# Edits to a nanobody against a Hymenobacter M48 peptidase domain

The surface covered by this nanobody was largely helical, a mixture of aromatic, aliphatic and charged side chains with a short loop among them. It belonged to a peptidase M48 domain-containing protein from Hymenobacter. All structures and binding outcomes here were computed, and none was measured.

Target sequence: MRIKHFWLLGLLGTAPLASRAQLAQATPVDSATARAALATAARQFPKFYRALRLAQQQDTLLRRFVVVRSALPLATPAMAFANGAVRLDLRYLQTAQPGFDDNRLVVVLYHEIGHLHYYRTVPAPSRTPEASERAAFDYSLVKTRELAAAGDCAPLQTGLRFMLLRSQAHDLADPHVRALKALVQEPAYADYRRYVAAHCLAAPAR

Starting nanobody: DVQLQESGGGLVQAGGSLRLSCAASGSISSFFSVGWWRQAPGKEREFVARIFVPGLKFLADSVKGRFTISIDSAENTLALQMNRLKPEDTAVYYCFAFRSRTYWGQGTQVTVSS

Predicted starting complex, target first:
């Protein structure tokens, strides 16, 4: 007796597709559409827009930020590539998508830039998908910790919350899940949680 | 396959300085991040400092301004310069390096006497 996987129904309607393949193959929007989307993002997602502009000015590994149009739902809004490109789906710049507010988009941006740093530093034979995700999470924590030290805790708090939730998932085929299960067990992660408790959740003294 | 060996630990008086080194069997510049953790008696292991290669540095608040982390490319070593040492800096210090997985050193003892 053959057992049909209900993920086949998802493939025809709601199945997750490999977001990396979709973002790699998605058509870049024309430059006028990209400019309009970034102008919208400047109003709707001011923290993300500022972080992107600073990264474009200061991070030489971010060679290109490419706005693309994907036809299908994505598991993640953006993807980094070894050539220094970060591709992001247009819809995440035009309007808030479920679970992707301004703070979450800052975390996503630094996560993808973290992949660029991993690709630049680690020779290809030494790379693994799990280690690449671990590096990207580590980088995003350091960068959002810098924002917290400068007075904006919300990206760091958002990142820590989603990392903890995702670490509790059961899909061990997902390299994000494997990386996060290891990361949340380490002293550096505990230090980020202590930092938030001491500097972000405490009310200012009168 | 990658081995890390710490050196430079010892006994020092409060206010003194100490320099730890971590030698790697492979090129230290091939790692995504390198750094130091420490563990004091009866305490959990705590983060000290990290470099995201080639140069973005992050230090714990408790050591910021006193400790400096660096890579010596000529000697293929990671270094931790520790200045204005305090008794609470007493711990075993561990080197780490990450690329495909995390590699750990065996630790070196630092003792700061009052």
């Amino acid at each position: 007796m053959r057992i049909k996987h209900f993920w086949l129904l998802g493939l025809l309607g709601t199945a997750p597709l490999a977001s990396r393949a979709q973002l790699a193959q998605a058509t870049p929007v024309d430059s006028a559409t990209a400019r309009a989307a970034l102008a919208t993002a400047a109003r709707q997602f001011p923290k993300f827009y500022r972080a992107l502009r600073l990264a474009q000015q200061q991070d030489t590994l971010l060679r290109r930020f490419v706005v693309v149009r994907s036809a299908l739902p994505l598991a993640t809004p953006a993807m980094a590539f070894a050539n220094g490109a970060v591709r992001l789906d247009l819809r995440y710049l035009q309007t808030a998508q479920p679970g992707f507010d301004d703070n979450r988009l800052v975390v996503v941006l630094y996560h993808e830039i973290g992949h660029l740093h991993y690709y630049r530093t680690v020779p290809a034979p030494s790379r693994t998908p799990e280690a690449s995700e671990r590096a990207a999470f580590d980088y995003s924590l350091v960068k959002t910790r810098e924002l917290a030290a400068a007075g904006d805790c919300a990206p760091l708090q958002t990142g820590l919350r989603f990392m903890l939730l995702r670490s509790q998932a059961h899909d061990l085929a997902d390299p994000h899940v494997r990386a996060l299960k290891a990361l949340v067990q380490e002293p550096a992660y505990a230090d980020y949680r202590r930092y938030v408790a001491a500097h972000c959740l405490a009310a200012p003294a009168r | 396959d990658v081995q890390l060996q710490e050196s430079g630990g010892g006994l020092v008086q409060a206010g003194g300085s100490l320099r730890l080194s971590c030698a790697a069997s492979g090129s230290i510049s091939s790692f995504f991040s390198v750094g130091w953790w420490r563990q004091a008696p009866g305490k959990e292991r705590e983060f000290v400092a990290r470099i995201f290669v080639p140069g973005l540095k992050f230090l714990a608040d408790s050591v910021k301004g006193r400790f400096t982390i660096s890579i010596d490319s000529a000697e293929n070593t990671l270094a931790l310069q520790m200045n204005r040492l305090k008794p609470e800096d007493t711990a075993v210090y561990y080197c780490f390096a990450f690329r495909s997985r995390t590699y750990w050193g065996q630790g070196t003892q630092v003792t700061v006497s009052s």

Residues are numbered sequentially along each chain, not by an antibody scheme. Each step edited the binder and was compared with the baseline, the best design up to that point.

## Step 1: leucine in place of Ser30

Given leucine in place of Ser30, in CDR1, the variant was expected to fall short of the baseline in binding. Both side chains rested against the target's Pro123, so the added hydrophobic bulk found no new partner. Serine stayed.

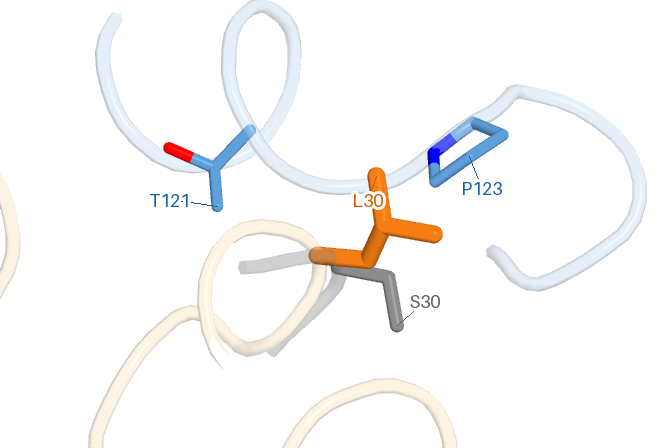
Leucine in place of Ser30 near target Thr121 and Pro123, with the old side chain gray, the new one orange and target residues blue. Each close-up shows one of several predicted models, with close polar atoms joined by dashes; the text follows the consensus of the predictions, so the two can differ.

## Step 2: leucine in place of Phe31

With leucine in place of Phe31, also in CDR1, predicted binding was weaker. Either residue only grazed the target's Thr121, but the binder's Leu56 lost its packing against target Tyr139, suggesting an indirect effect. Phenylalanine was retained.

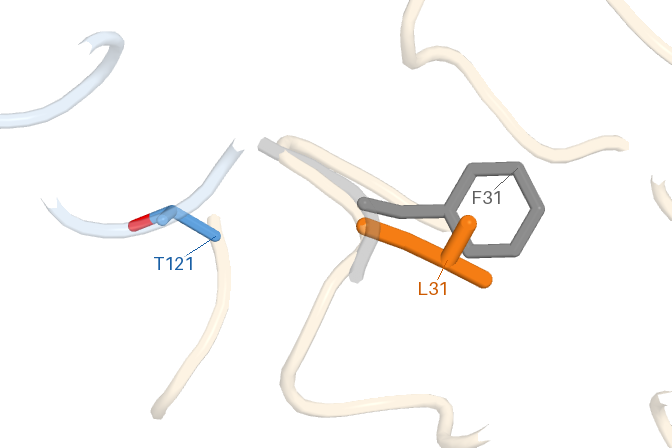
Leucine in place of Phe31, beside target Thr121.

## Step 3: valine in place of Leu56, tyrosine in place of Phe98

Valine in place of Leu56 (CDR2), together with tyrosine in place of Phe98 (CDR3), was predicted to be highly detrimental. In the baseline, Leu56 lay against the target's Tyr139, and Phe98 against its Ala131, Arg134 and Ala135. The variant could not be placed reliably, so neither the shorter chain nor the added hydroxyl could be singled out. Both were dropped.

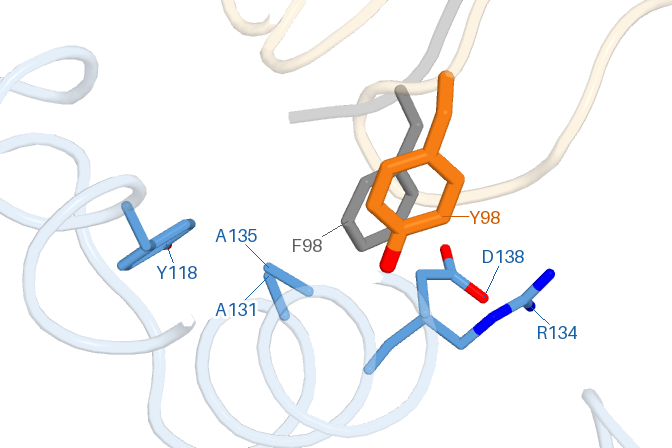
Tyrosine in place of Phe98, with target Tyr118, Ala131, Arg134, Ala135 and Asp138.

## Step 4: proline in place of Val53

Given proline in place of Val53, in CDR2, the variant was expected roughly to equal the baseline. Valine's backbone hydrogen bond to the target's Thr121 gave way to proline packing against target His117, while the binder's Leu56 gained contact with target Val142. Loss and gains may have cancelled, and the baseline stood.

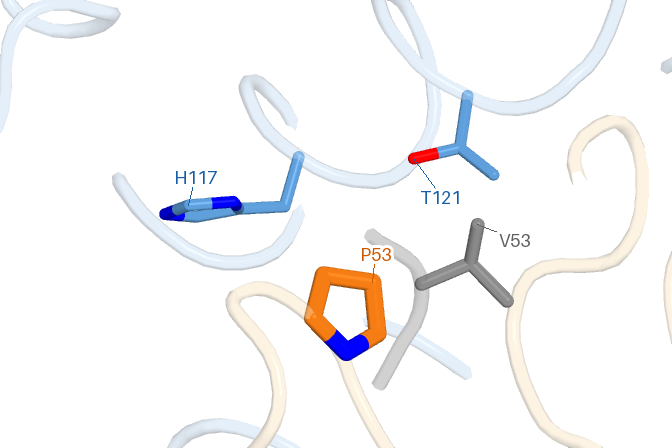
Proline in place of Val53, near target His117 and Thr121.

## Step 5: glutamate in place of Arg50, methionine in place of Leu56

The variant with glutamate in place of Arg50 and methionine in place of Leu56, both in CDR2, performed far worse in prediction. Arg50 had formed a salt bridge with the target's Asp138, despite lying near the like-charged Arg134, and Leu56 had packed against target Tyr139. An acid facing Asp138 would plausibly be repelled, but with paired edits and no dependable model of the complex, the cause stayed open. Neither was kept.

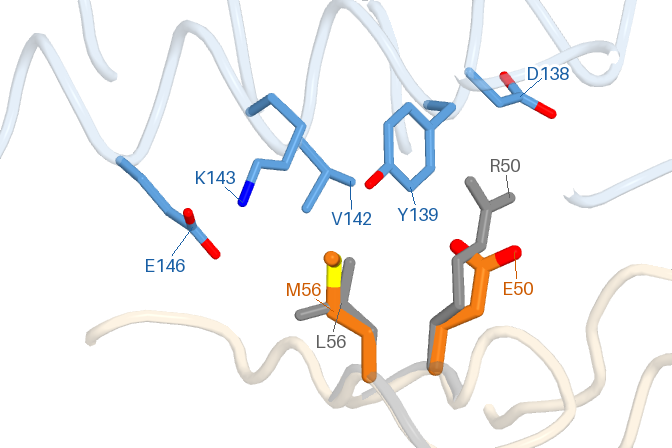
Glutamate in place of Arg50 and methionine in place of Leu56, laid onto the earlier design's pose, with target Asp138, Tyr139 and Val142.

## Step 6: isoleucine in place of Ser30

Isoleucine in place of Ser30 was predicted to be strongly detrimental to binding. Serine had touched the target's Pro123, whereas the variant had no trustworthy placement. As with leucine, bulk seemed unwelcome, and branching close to the backbone may have made it harder to accommodate. Serine remained.

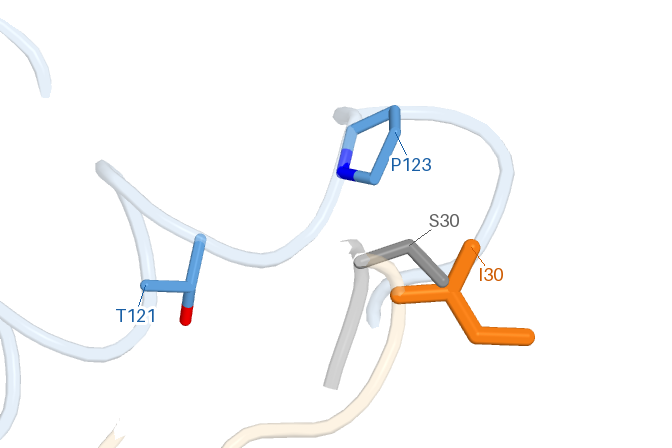
Isoleucine in place of Ser30, near target Thr121 and Pro123.

## Step 7: leucine in place of Phe98, aspartate in place of Ser100

Given leucine in place of Phe98 and aspartate in place of Ser100, both in CDR3, the variant was expected to surpass the baseline. Leucine kept the packing against the target's Ala131, Arg134 and Ala135. Ser100 had only brushed target Ser126, Thr128 and Ala131, whereas Asp100 made a backbone hydrogen bond with Thr128. The binder's Leu56 lost contact with target Tyr139. This comparison could not divide the credit, and the pair entered the baseline together.

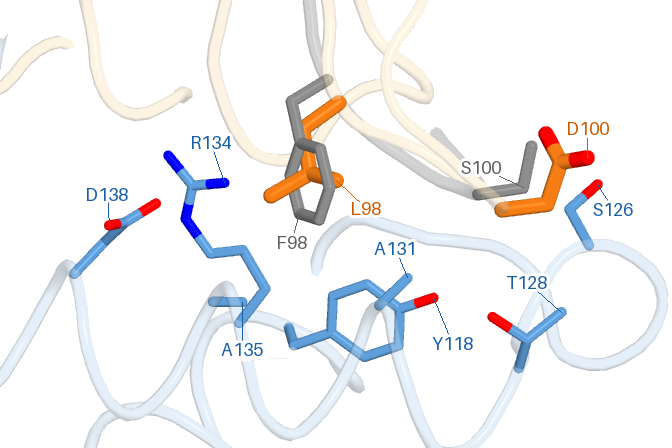
Leucine in place of Phe98 and aspartate in place of Ser100, with target Ser126, Thr128, Ala131, Arg134 and Ala135.

## Step 8: serine in place of Asp100

With serine in place of Asp100, the variant performed far worse than the baseline in prediction. Serine kept a backbone hydrogen bond with the target's Thr128 and added one between its backbone and that of target Ser126, while the binder's Phe47 left target Pro187. The hydrogen bonds did not explain so large a loss; aspartate's charge or its influence on loop shape may have mattered. Asp100 was kept.

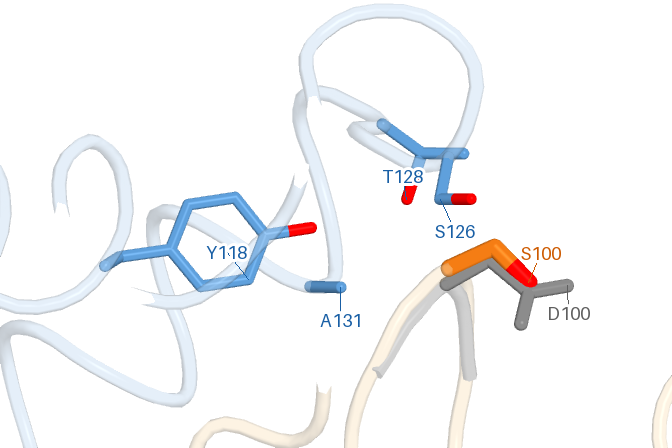
Serine in place of Asp100, with target Tyr118, Ser126, Thr128 and Ala131.

## Step 9: phenylalanine in place of Leu98

Phenylalanine in place of Leu98 was predicted to be detrimental. The ring met the same target residues, Ala131, Arg134 and Ala135, but framework contacts shifted: the binder's Phe47 lost target Pro187 and Ala188, and its Trp37 traded target Glu186 for Ala188. The smaller leucine perhaps let the framework sit better, and it stayed. Both CDR3 edits thus appeared to contribute, with aspartate the costlier to undo.

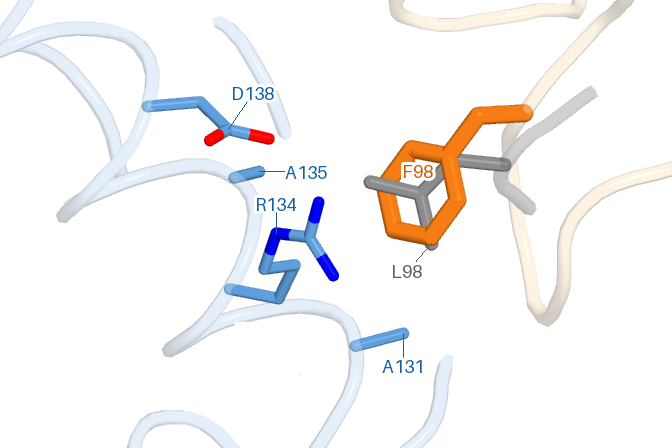
Phenylalanine in place of Leu98, with target Ala131, Arg134, Ala135 and Asp138.

## Step 10: serine in place of Val53

Given serine in place of Val53, the variant was expected to outdo the baseline. In this baseline, valine simply packed against the target's Thr121. Serine kept that contact and added a hydrogen bond, while the binder's Pro54 settled against target His117. A small hydroxyl side chain apparently suited the threonine, and the edit was carried forward.

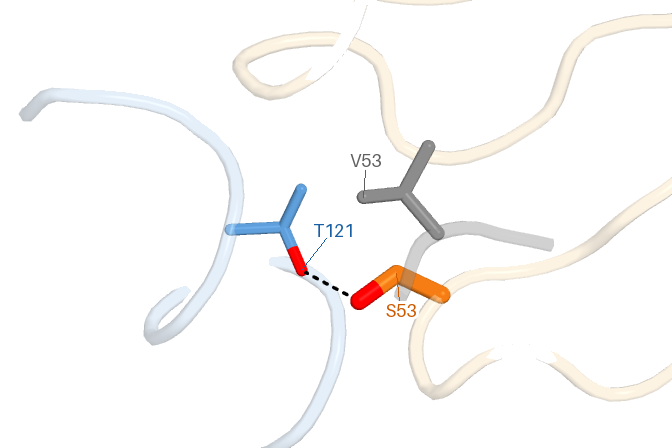
Serine in place of Val53, beside target Thr121.

## Step 11: tyrosine in place of Phe58

With tyrosine in place of Phe58, in CDR2, the modelled variant performed better than the baseline. The ring still lay against the target's Arg145 and Tyr192, and the residue now also hydrogen-bonded to target Asp191. The added hydroxyl probably supplied a polar link at no cost in packing. Tyr58 joined the baseline.

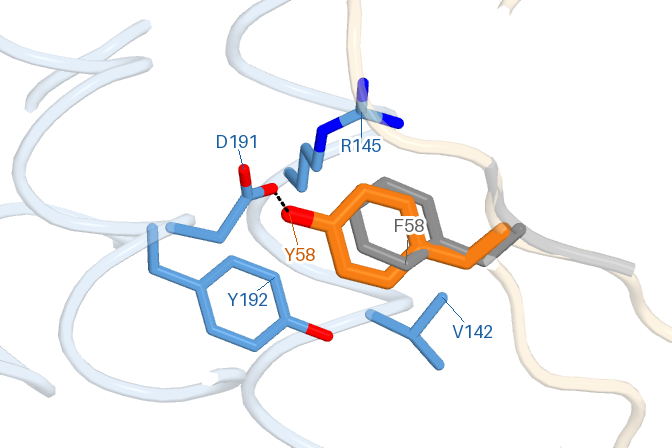
Tyrosine in place of Phe58, with target Val142, Arg145, Asp191 and Tyr192.

## Step 12: glutamate in place of Leu56

Glutamate in place of Leu56 was predicted to be severely detrimental. Leucine had only skimmed the target's Tyr139, Val142, Lys143 and Glu146, but glutamate brought a negative charge close to Glu146. The binder's Phe32, Arg45 and Phe47 also lost target Tyr139, Pro187 and Asp191, respectively. Repulsion may have disturbed the wider interface, and the edit was discarded.

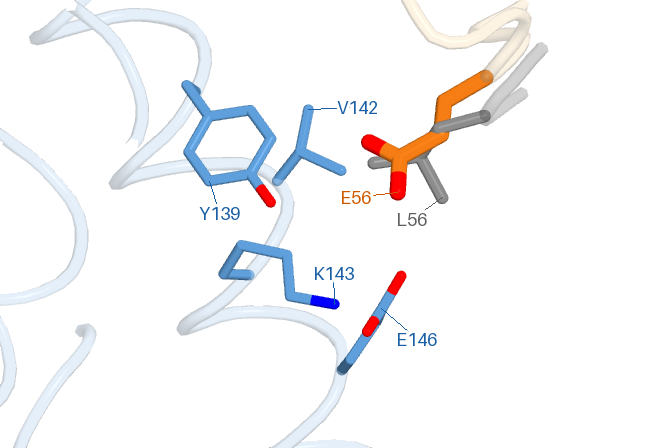
Glutamate in place of Leu56, with target Tyr139, Val142, Lys143 and Glu146.

## Step 13: leucine in place of Pro54

Given leucine in place of Pro54, in CDR2, the variant was expected to fall far short of the baseline. Leucine kept proline's contact with the target's His117 and also reached target Leu61, but the binder's Phe32 lost target Tyr139. Proline's rigid ring may have shaped the loop in a way that extra packing could not replace. Proline stayed.

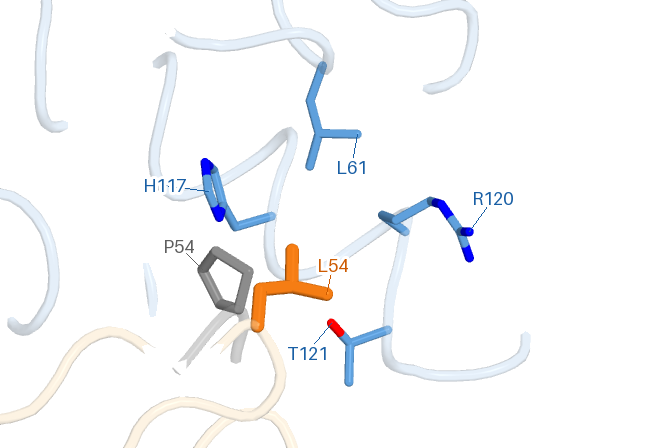
Leucine in place of Pro54, with target Leu61, His117, Arg120 and Thr121.

## Step 14: leucine in place of Phe32

With leucine in place of Phe32, in CDR1, predicted binding was far worse. The ring had nestled among the target's His117, Tyr118, Ala135 and Tyr139, and without it no convincing arrangement of the complex emerged. Leucine was probably too small, and not flat enough, for this aromatic-lined site. Phe32 was retained.

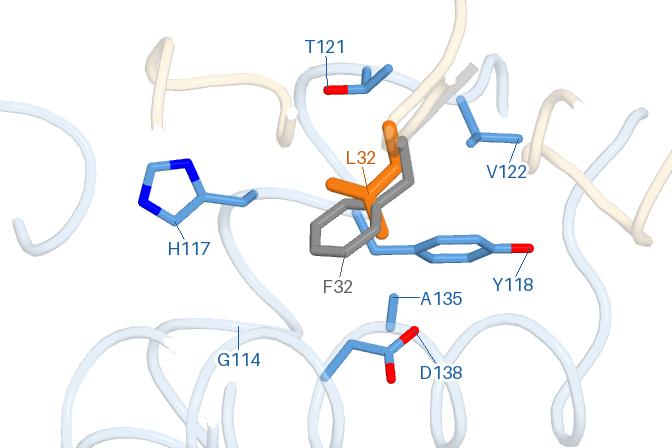
Leucine in place of Phe32, with target His117, Tyr118 and Ala135 among its neighbours.

## Step 15: glycine in place of Ser30

Glycine in place of Ser30 was predicted to be about neutral. Packing against the target's Pro123 faded to glancing contact with Thr121, Val122 and Pro123, while the binder's Trp104 picked up target Glu186. The position seemed to need smallness more than a hydroxyl. The baseline was unchanged.

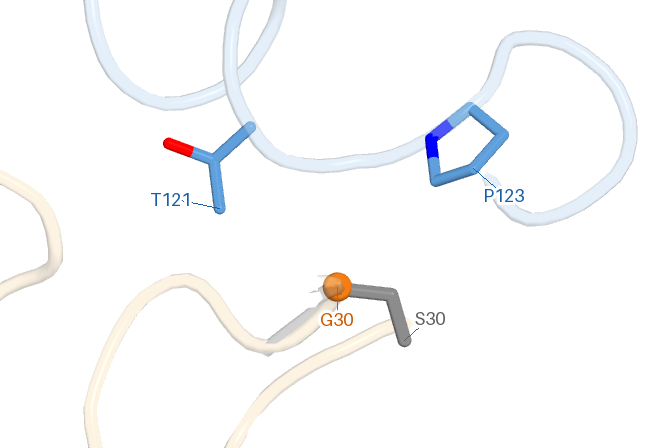
Glycine in place of Ser30, near target Thr121 and Pro123.

## Step 16: isoleucine in place of Phe52

Given isoleucine in place of Phe52, in CDR2, the variant was expected to match the baseline. Both residues packed against the target's Val142, with isoleucine exchanging target Asp138 for Tyr139. Hydrophobic bulk appeared sufficient without a ring, but brought no gain, so phenylalanine remained.

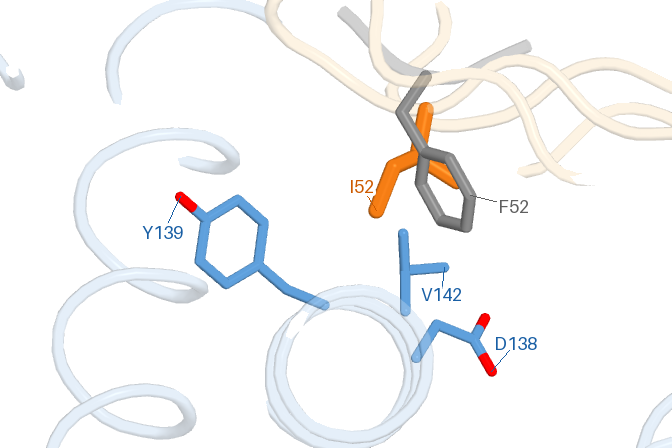
Isoleucine in place of Phe52, with target Asp138, Tyr139 and Val142.

## Step 17: leucine in place of Phe31

On the current baseline, leucine in place of Phe31 performed about on par in prediction. Contact with the target's Thr121 was again marginal for both residues, and the binder's Phe32 lost target Tyr139. The penalty of step 2 evidently depended on context, though the contacts did not show how. The edit was not adopted.

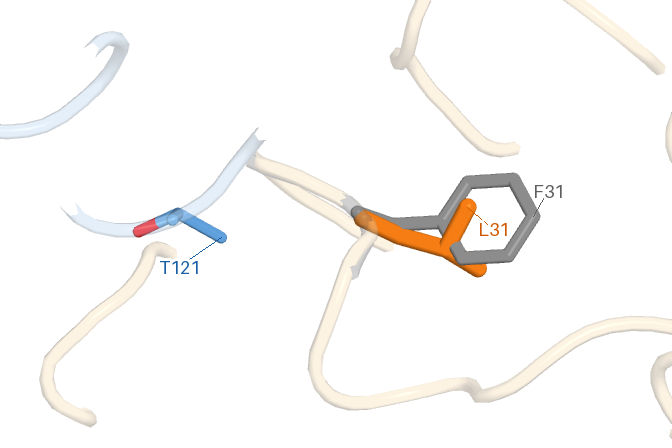
Leucine in place of Phe31, next to target Thr121.

## Step 18: methionine in place of Arg99

Methionine in place of Arg99, in CDR3, was predicted to be neutral for binding. It preserved both the backbone hydrogen bond with the target's Tyr118 and the packing against target Val122 and Ser126. The backbone and a long side chain seemed to matter more than charge. Arginine stayed.

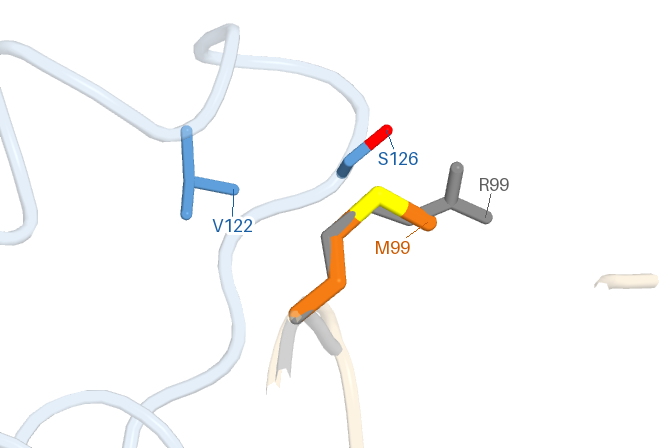
Methionine in place of Arg99, with target Val122 and Ser126.

## The design with Ser53, Tyr58, Leu98 and Asp100

The best design overall was the baseline reached in step 11. It had a confidently modelled interface and was predicted to bind far better than the starting nanobody.

Final nanobody: DVQLQESGGGLVQAGGSLRLSCAASGSISSFFSVGWWRQAPGKEREFVARIFSPGLKYLADSVKGRFTISIDSAENTLALQMNRLKPEDTAVYYCFALRDRTYWGQGTQVTVSS

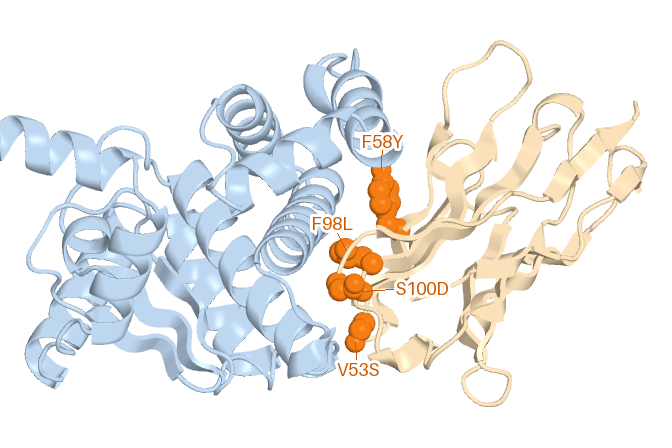
The final complex, with the target pale blue, the binder pale orange and the side chains that differ from the start as orange spheres.

The predictions favored an aromatic ring at binder position 32, among the target's His117 and Tyr118, and leucine over phenylalanine at 98, against target Ala131, Arg134 and Ala135. They favored aspartate at 100 beside target Thr128, serine at 53 for target Thr121, tyrosine at 58 for target Asp191, and proline at 54. Position 52 accepted either hydrophobic residue tried, and 99 did not need its charge.

The binder's Arg50 and Asp61 formed salt bridges with target Asp138 and Arg145, and its framework residues Trp37, Arg45 and Phe47 covered target Pro187, though none of these was edited alone. The predictions argued against bulk at binder position 30, leucine at 32 or 54, and an acid at 56 beside the target's Glu146.